# Editing a helical minibinder against a Lacticaseibacillus ABM domain

The target is an ABM domain-containing protein from Lacticaseibacillus, possibly a single domain of it. The site is largely helical, bordered by strands and loops.

Target sequence: MTQRVQIVLGSKRFLKRFFKEYQTPLLFMKPLTKGANYGLLDVEAKVPFVAPMAYDTLAMDGSIENRGYIQLAYYHLTEDEVPVFTDQFKTLLKQRDQLQGNLALGLFVKDDKARDYLVLSQWERTLDVFASKSTPLWKPINKFMERAAKGQGYHDANYQIISPDDEDNDEKDD

Starting binder, 63 residues: MTIEELMEELALFKDLVIFNPEANRKFMKFVKKYYAAKSDEEKKRLLRKVIKQLKEVKAKEEQ

The binder's first helix runs from target Lys30 and Lys34, past Phe130, to Met145. Its second covers target Leu127 and Ala131, with binder Tyr35 beside target Arg125 and Asp128.

All structures and binding outcomes here are predictions, with no experimental measurements behind them. Each variant edits the parent, the best binder so far.

## 1. Positions 8, 10 and 14

Leucine in place of both Glu8 and Lys14, with isoleucine in place of Leu10: no real difference is predicted, and the parent stays. Leu8 trades a hydrogen bond to the target's Lys34 backbone for packing on Leu32. Leu14 keeps target Phe130 but gives up the Asp156 salt bridge, while Ile10 remains peripheral. New nonpolar contact may offset the polar losses.

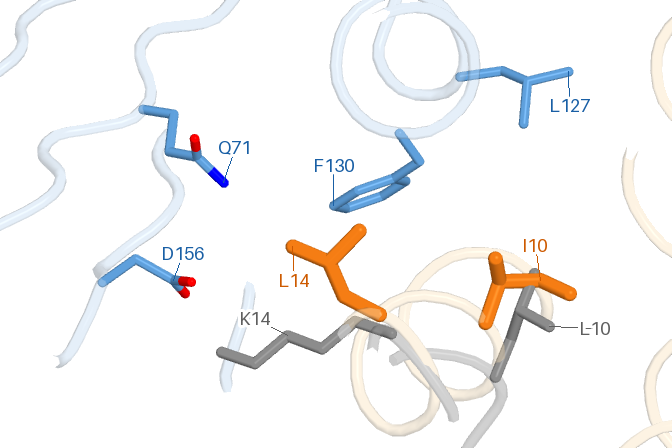
Leu14 and Ile10 near target Leu127, Phe130 and Asp156, with old side chains gray, new ones orange and target residues blue. Here and below, any dashes link polar atoms that lie close in one sampled model; only those that persist from model to model count as bonds in the text.

## 2. Positions 19, 27 and 35

With isoleucine in place of Phe19, leucine in place of Phe27 and glutamine in place of Tyr35, predicted binding is sharply reduced. The variant cannot be placed reliably on the target. The parent's rings cover target Met145, Phe130 and Leu127 respectively, so removing them together plausibly strips too much packing.

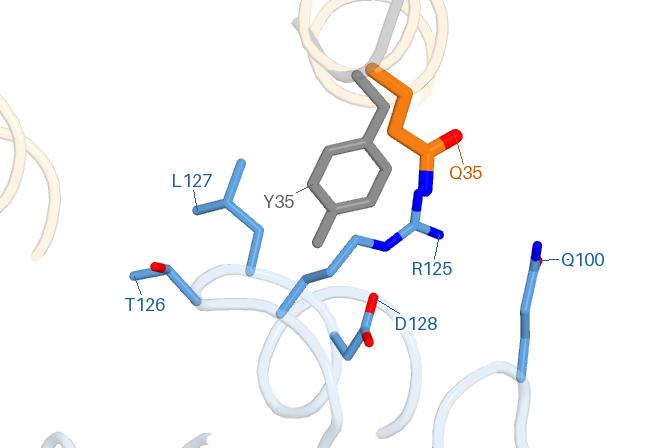
Gln35, laid onto the parent's pose, near target Arg125, Leu127 and Asp128.

## 3. Positions 5 and 17

Aspartate in place of Glu5 and isoleucine in place of Val17 leave the binder holding more tightly, by prediction. Glu5 has no lasting contact, whereas the shorter Asp5 forms a salt bridge with target Lys34. Ile17, like the valine, only grazes target Ser134. The bridge is the likelier explanation, though untested alone, and both edits carry forward.

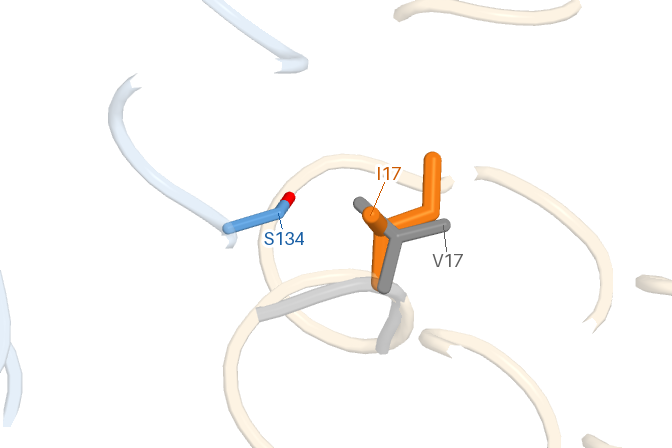
Isoleucine in place of Val17, beside target Ser134.

## 4. Positions 28 and 30

Phenylalanine in place of Met28 and methionine in place of Phe30: the prediction is much worse. Phe28 extends from target Ala131 to Ser134 and Thr135, and Met30 still meets Leu127. However, binder Glu8, Lys14 and Ile18 each lose some packing, so the edits may shift how the first helix sits.

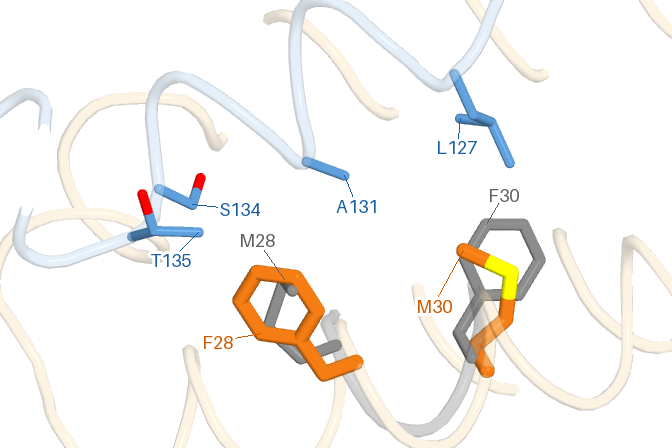
Phe28 and Met30 with target Leu127, Ala131, Ser134 and Thr135.

## 5. Positions 11, 12 and 35

With leucine in place of Ala11, glutamate in place of Leu12 and arginine in place of Tyr35, modelled binding drops steeply. Leu11 reaches target Leu32 and Phe130, and position 12 stays off the interface. Arg35 engages target Gln100 and Asp128 but abandons tyrosine's packing on Arg125 and Leu127 and its backbone hydrogen bonds. Binder Glu4 also loses its bridge to target Lys30.

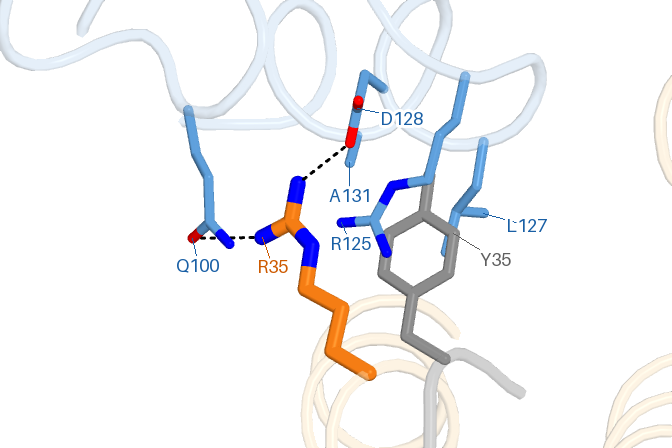
Arginine in place of Tyr35, among target Gln100, Arg125, Leu127 and Asp128.

## 6. Positions 35 and 49

Arginine in place of Tyr35 and asparagine in place of Lys49 leave the binder with a much weaker predicted grip. Position 49, on the third helix, contacts the target in neither form, so suspicion falls on Arg35. It pairs with target Asp128, but leaves Leu127 and brings positive charge close to Arg125.

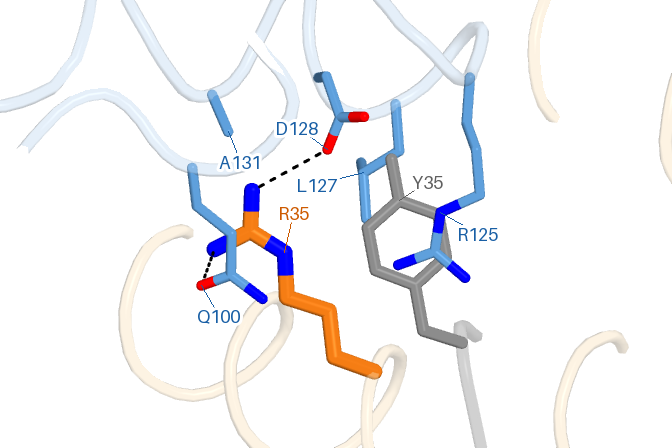
Arg35 with target Gln100, Arg125 and Asp128.

## 7. Positions 4, 12 and 35

Glutamine in place of Glu4, glutamate in place of Leu12 and arginine in place of Tyr35: the computed outcome is far worse. Neutral Gln4 cannot keep the salt bridge to target Lys30, and Glu12 finds no partner. Arg35 again crowds target Arg125. On this parent, its bridge to target Asp128 seems a poor exchange for the ring.

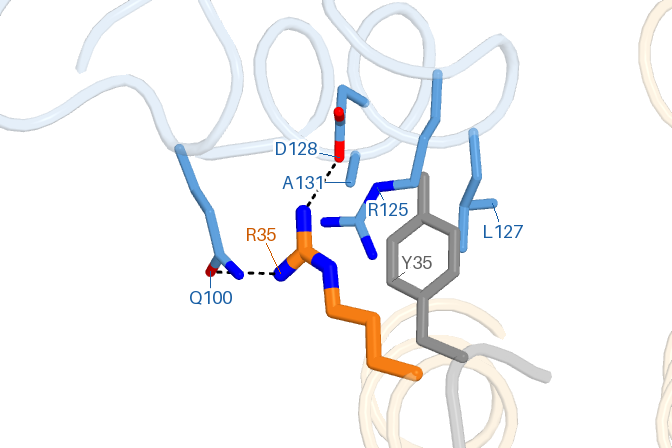
Arginine in place of Tyr35, near target Arg125, Leu127 and Asp128.

## 8. Positions 19 and 27

With lysine in place of Phe19 and tryptophan in place of Phe27, predicted binding is greatly reduced, and no dependable pose emerges. Lysine puts a charge where a ring lay on target Asn142, Met145 and Glu146. Tryptophan may be too bulky against target Phe130 and Ala131. Either could be responsible.

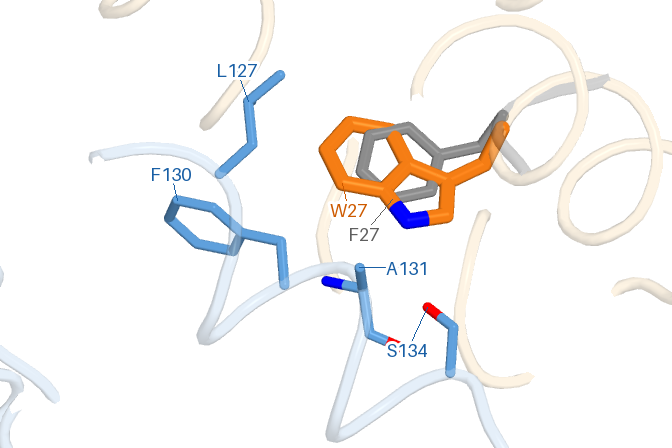
Trp27, laid onto the parent's pose, near target Leu127, Phe130, Ala131 and Ser134.

## 9. Positions 14, 15 and 28

Arginine in place of Lys14, phenylalanine in place of Asp15 and glutamine in place of Met28 are expected to tighten binding. Arg14 preserves the packing on target Phe130 and the Asp156 salt bridge. Where Asp15 only brushes target Met145, Phe15 lies across Met145, Ala149 and Tyr154, a largely nonpolar patch suited to a ring. Gln28 exchanges packing on target Ala131 for a hydrogen bond to Ser134. Their shares cannot be separated, and all three enter the new parent.

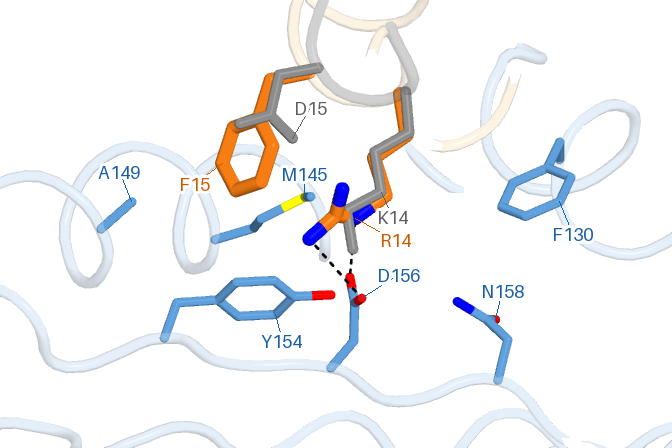
Arg14 and Phe15 against target Phe130, Met145, Ala149, Tyr154 and Asp156.

## 10. Positions 5, 11 and 15

Histidine in place of both Asp5 and Ala11, with valine in place of Phe15: the prediction is much worse. His5 forfeits the bridge to target Lys34, and His11 touches Phe130 as alanine already does. Val15 appears too short to reach target Ala149 and Tyr154, and scarcely meets Met145.

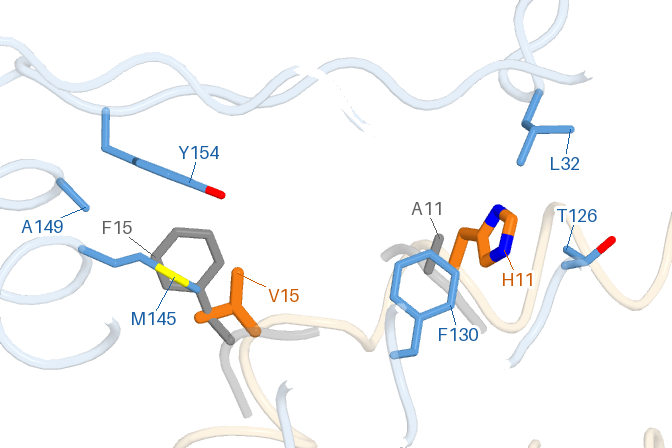
His11 and Val15 near target Phe130, Met145, Ala149 and Tyr154.

## 11. Positions 11 and 35

With leucine in place of Ala11 and arginine in place of Tyr35, modelled binding is essentially unaltered, and the parent stays. Leu11 packs on target Phe130 and adds Asn158. Arg35 keeps company with target Gln100 and Asp128 but leaves Leu127, which binder Val31 now touches. Arginine is thus tolerable here, perhaps because this parent is better anchored elsewhere or Leu11 compensates.

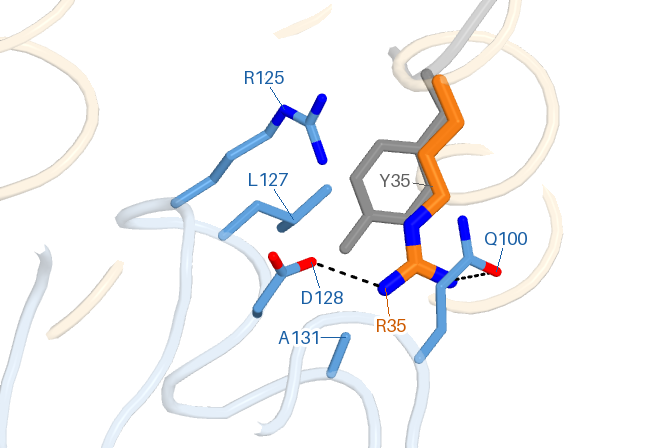
Arg35 beside target Gln100, Leu127 and Asp128.

## 12. Positions 4, 11 and 15

Alanine in place of Glu4, glutamate in place of Ala11 and lysine in place of Phe15 leave the binder far more loosely held in the model. The bridges to target Lys30 and Lys34 both disappear. Glu11 sets a charge against target Phe130, and Lys15 merely skims Ala149. Charged groups probably suit this nonpolar stretch poorly.

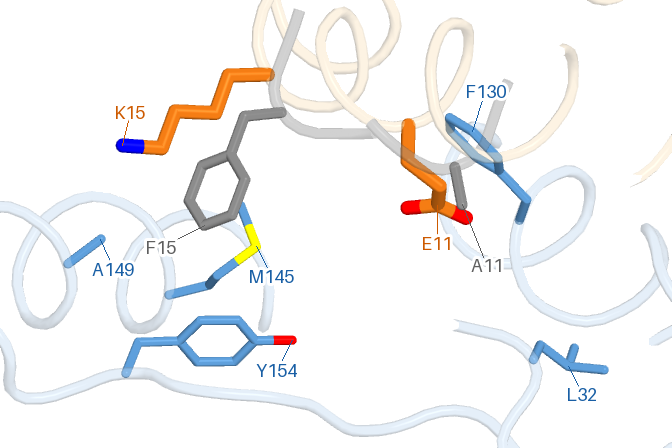
Glu11 and Lys15 near target Phe130, Met145, Ala149 and Tyr154.

## 13. Positions 8 and 17

Glutamine in place of Glu8 and proline in place of Ile17: no clear difference is predicted, so neither is kept. Gln8 still lies along the target loop, hydrogen bonding to the backbone of Leu32 instead of Lys34, which suggests the charge is dispensable. Pro17 remains marginal to target Ser134 and seems tolerated, although proline often disrupts helices.

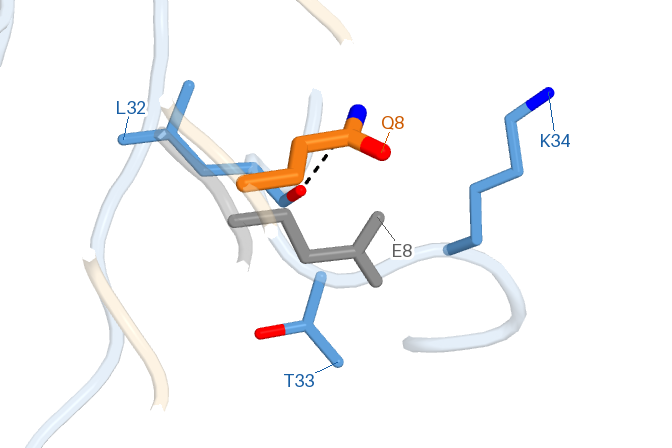
Glutamine in place of Glu8, along target Leu32, Thr33 and Lys34.

## 14. Positions 8, 28 and 34

With aspartate in place of Glu8, leucine in place of Gln28 and lysine in place of Tyr34, predicted binding falls sharply, leaving no trustworthy pose. Leu28 cannot make the side-chain hydrogen bond to target Ser134, and position 34 loses its ring on target Leu127. Asp8 may also fall short of the target loop. The cause remains unresolved.

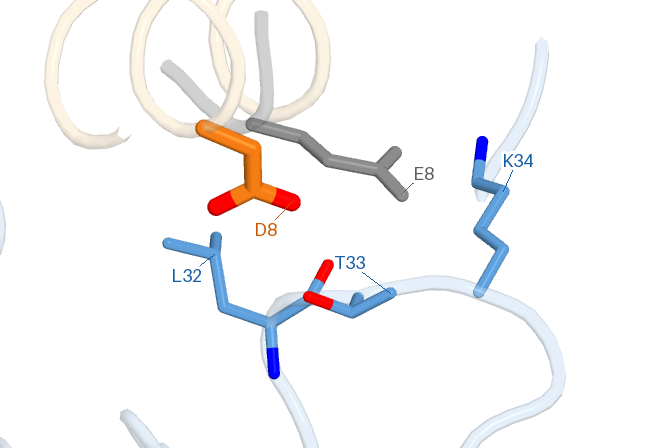
Asp8, laid onto the parent's pose, beside target Leu32, Thr33 and Lys34.

## 15. Positions 5, 15 and 27

Leucine in place of Asp5 and tyrosine in place of both Phe15 and Phe27 are expected to loosen binding greatly. Leu5 drops the bridge to target Lys34, and Tyr15 retains only a glancing contact with Met145. Tyr27 gains a hydrogen bond to the target's Leu127 backbone but no longer packs on Leu127 or Ser134. The hydroxyls may push both rings out of position.

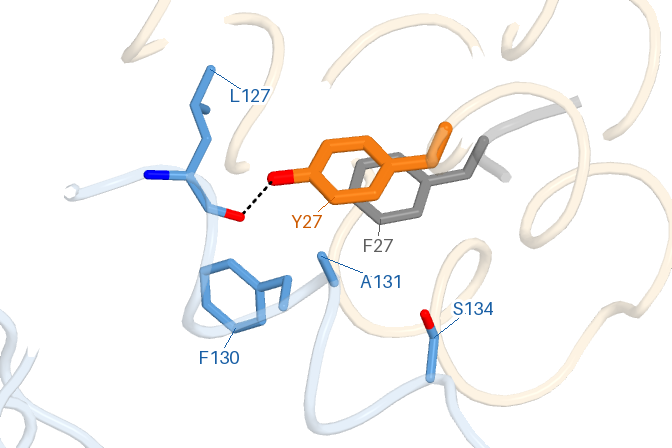
Tyrosine in place of Phe27, among target Leu127, Phe130, Ala131 and Ser134.

## 16. Positions 28 and 35

Tryptophan in place of Gln28 and arginine in place of Tyr35: the computed outcome is worse. Trp28 keeps a hydrogen bond to target Ser134 and adds packing on Ala131 and Thr135. Arg35 leaves target Arg125 and Leu127, as it does in the neutral variant 11, so the contacts do not readily explain the decline.

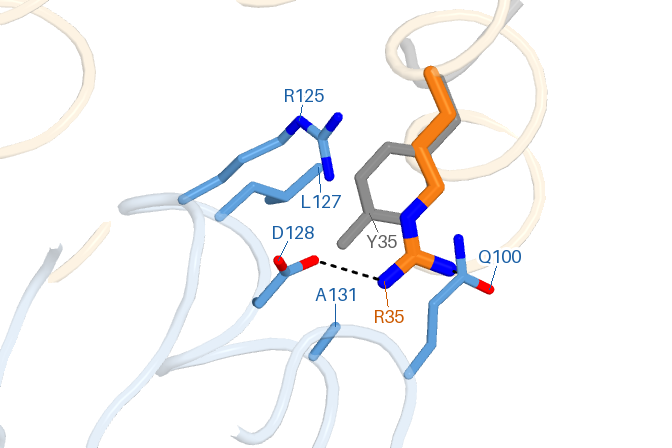
Arg35 near target Gln100, Arg125, Leu127 and Asp128.

## 17. Positions 4, 7 and 35

With leucine in place of Glu4, glutamine in place of Met7 and tryptophan in place of Tyr35, modelled binding is reduced. Leu4 loses the bridge to target Lys30, and Gln7 swaps packing on Thr126 for a hydrogen bond. Trp35 still covers target Arg125 and Leu127 but misses the hydrogen bond to Asp128, hinting that tyrosine offers more than its ring.

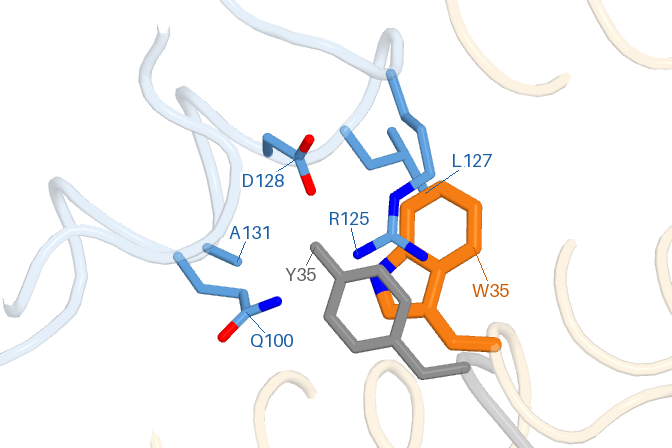
Tryptophan in place of Tyr35, near target Arg125, Leu127 and Asp128.

## 18. Positions 18 and 35

Leucine in place of Ile18 and aspartate in place of Tyr35 leave the binder less tightly bound, by prediction. Leu18 keeps target Met145 but shifts from Asn142 toward Lys133 and Ser134, and binder Phe15 slips off target Ala149. Asp35 bridges to target Arg125, apparently too little to replace tyrosine's packing and hydrogen bond.

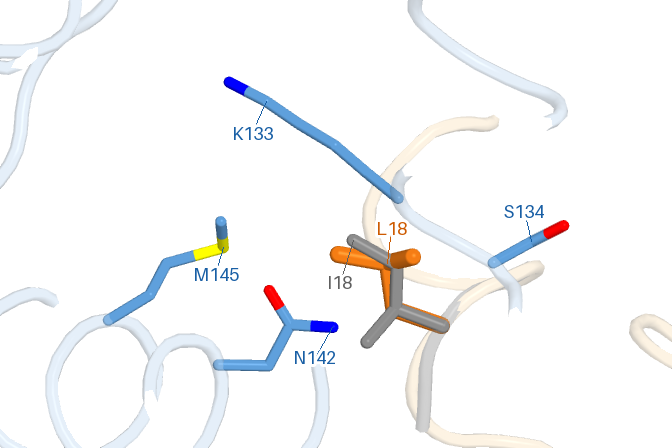
Leucine in place of Ile18, among target Lys133, Ser134, Asn142 and Met145.

## The best design and what the target wants

Variant 9 is the best overall, carrying Asp5, Arg14, Phe15, Ile17 and Gln28. Its interface is confidently modelled, and its predicted binding is far better than that of the starting design.

Final sequence: MTIEDLMEELALFRFLIIFNPEANRKFQKFVKKYYAAKSDEEKKRLLRKVIKQLKEVKAKEEQ

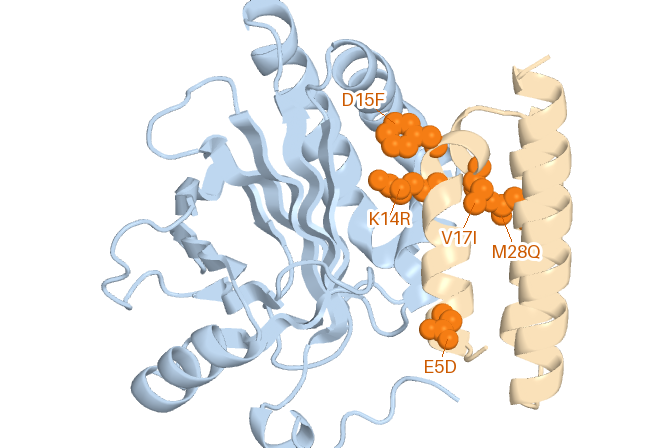
The final complex, with the target pale blue, the binder pale orange and side chains changed from the start as orange spheres.

The predictions favor a nonpolar center: binder Phe15 on target Met145, Ala149 and Tyr154, Ile18 and Phe19 beside it on Met145, and Phe27 on target Phe130 and Ala131. Binder Met7, Phe30 and Tyr34 cover target Leu127, and position 11 suits alanine or perhaps leucine.

Around that center they favor matched polar groups: acids at binder 4 and 5 for target Lys30 and Lys34, arginine at 14 for target Asp156, and glutamine at 28 for target Ser134. Tyrosine at 35 combines packing with a hydrogen bond to target Asp128, and no variant replacing it improves on its parent. Positions 8 and 17 allow some latitude.

Because edits come in groups, the warnings apply to combinations. The predictions argue against replacing Phe15, Phe19 or Phe27, even with other aromatics where tried, against charges at 11, 15 or 19, and against removing the acids at 4 and 5.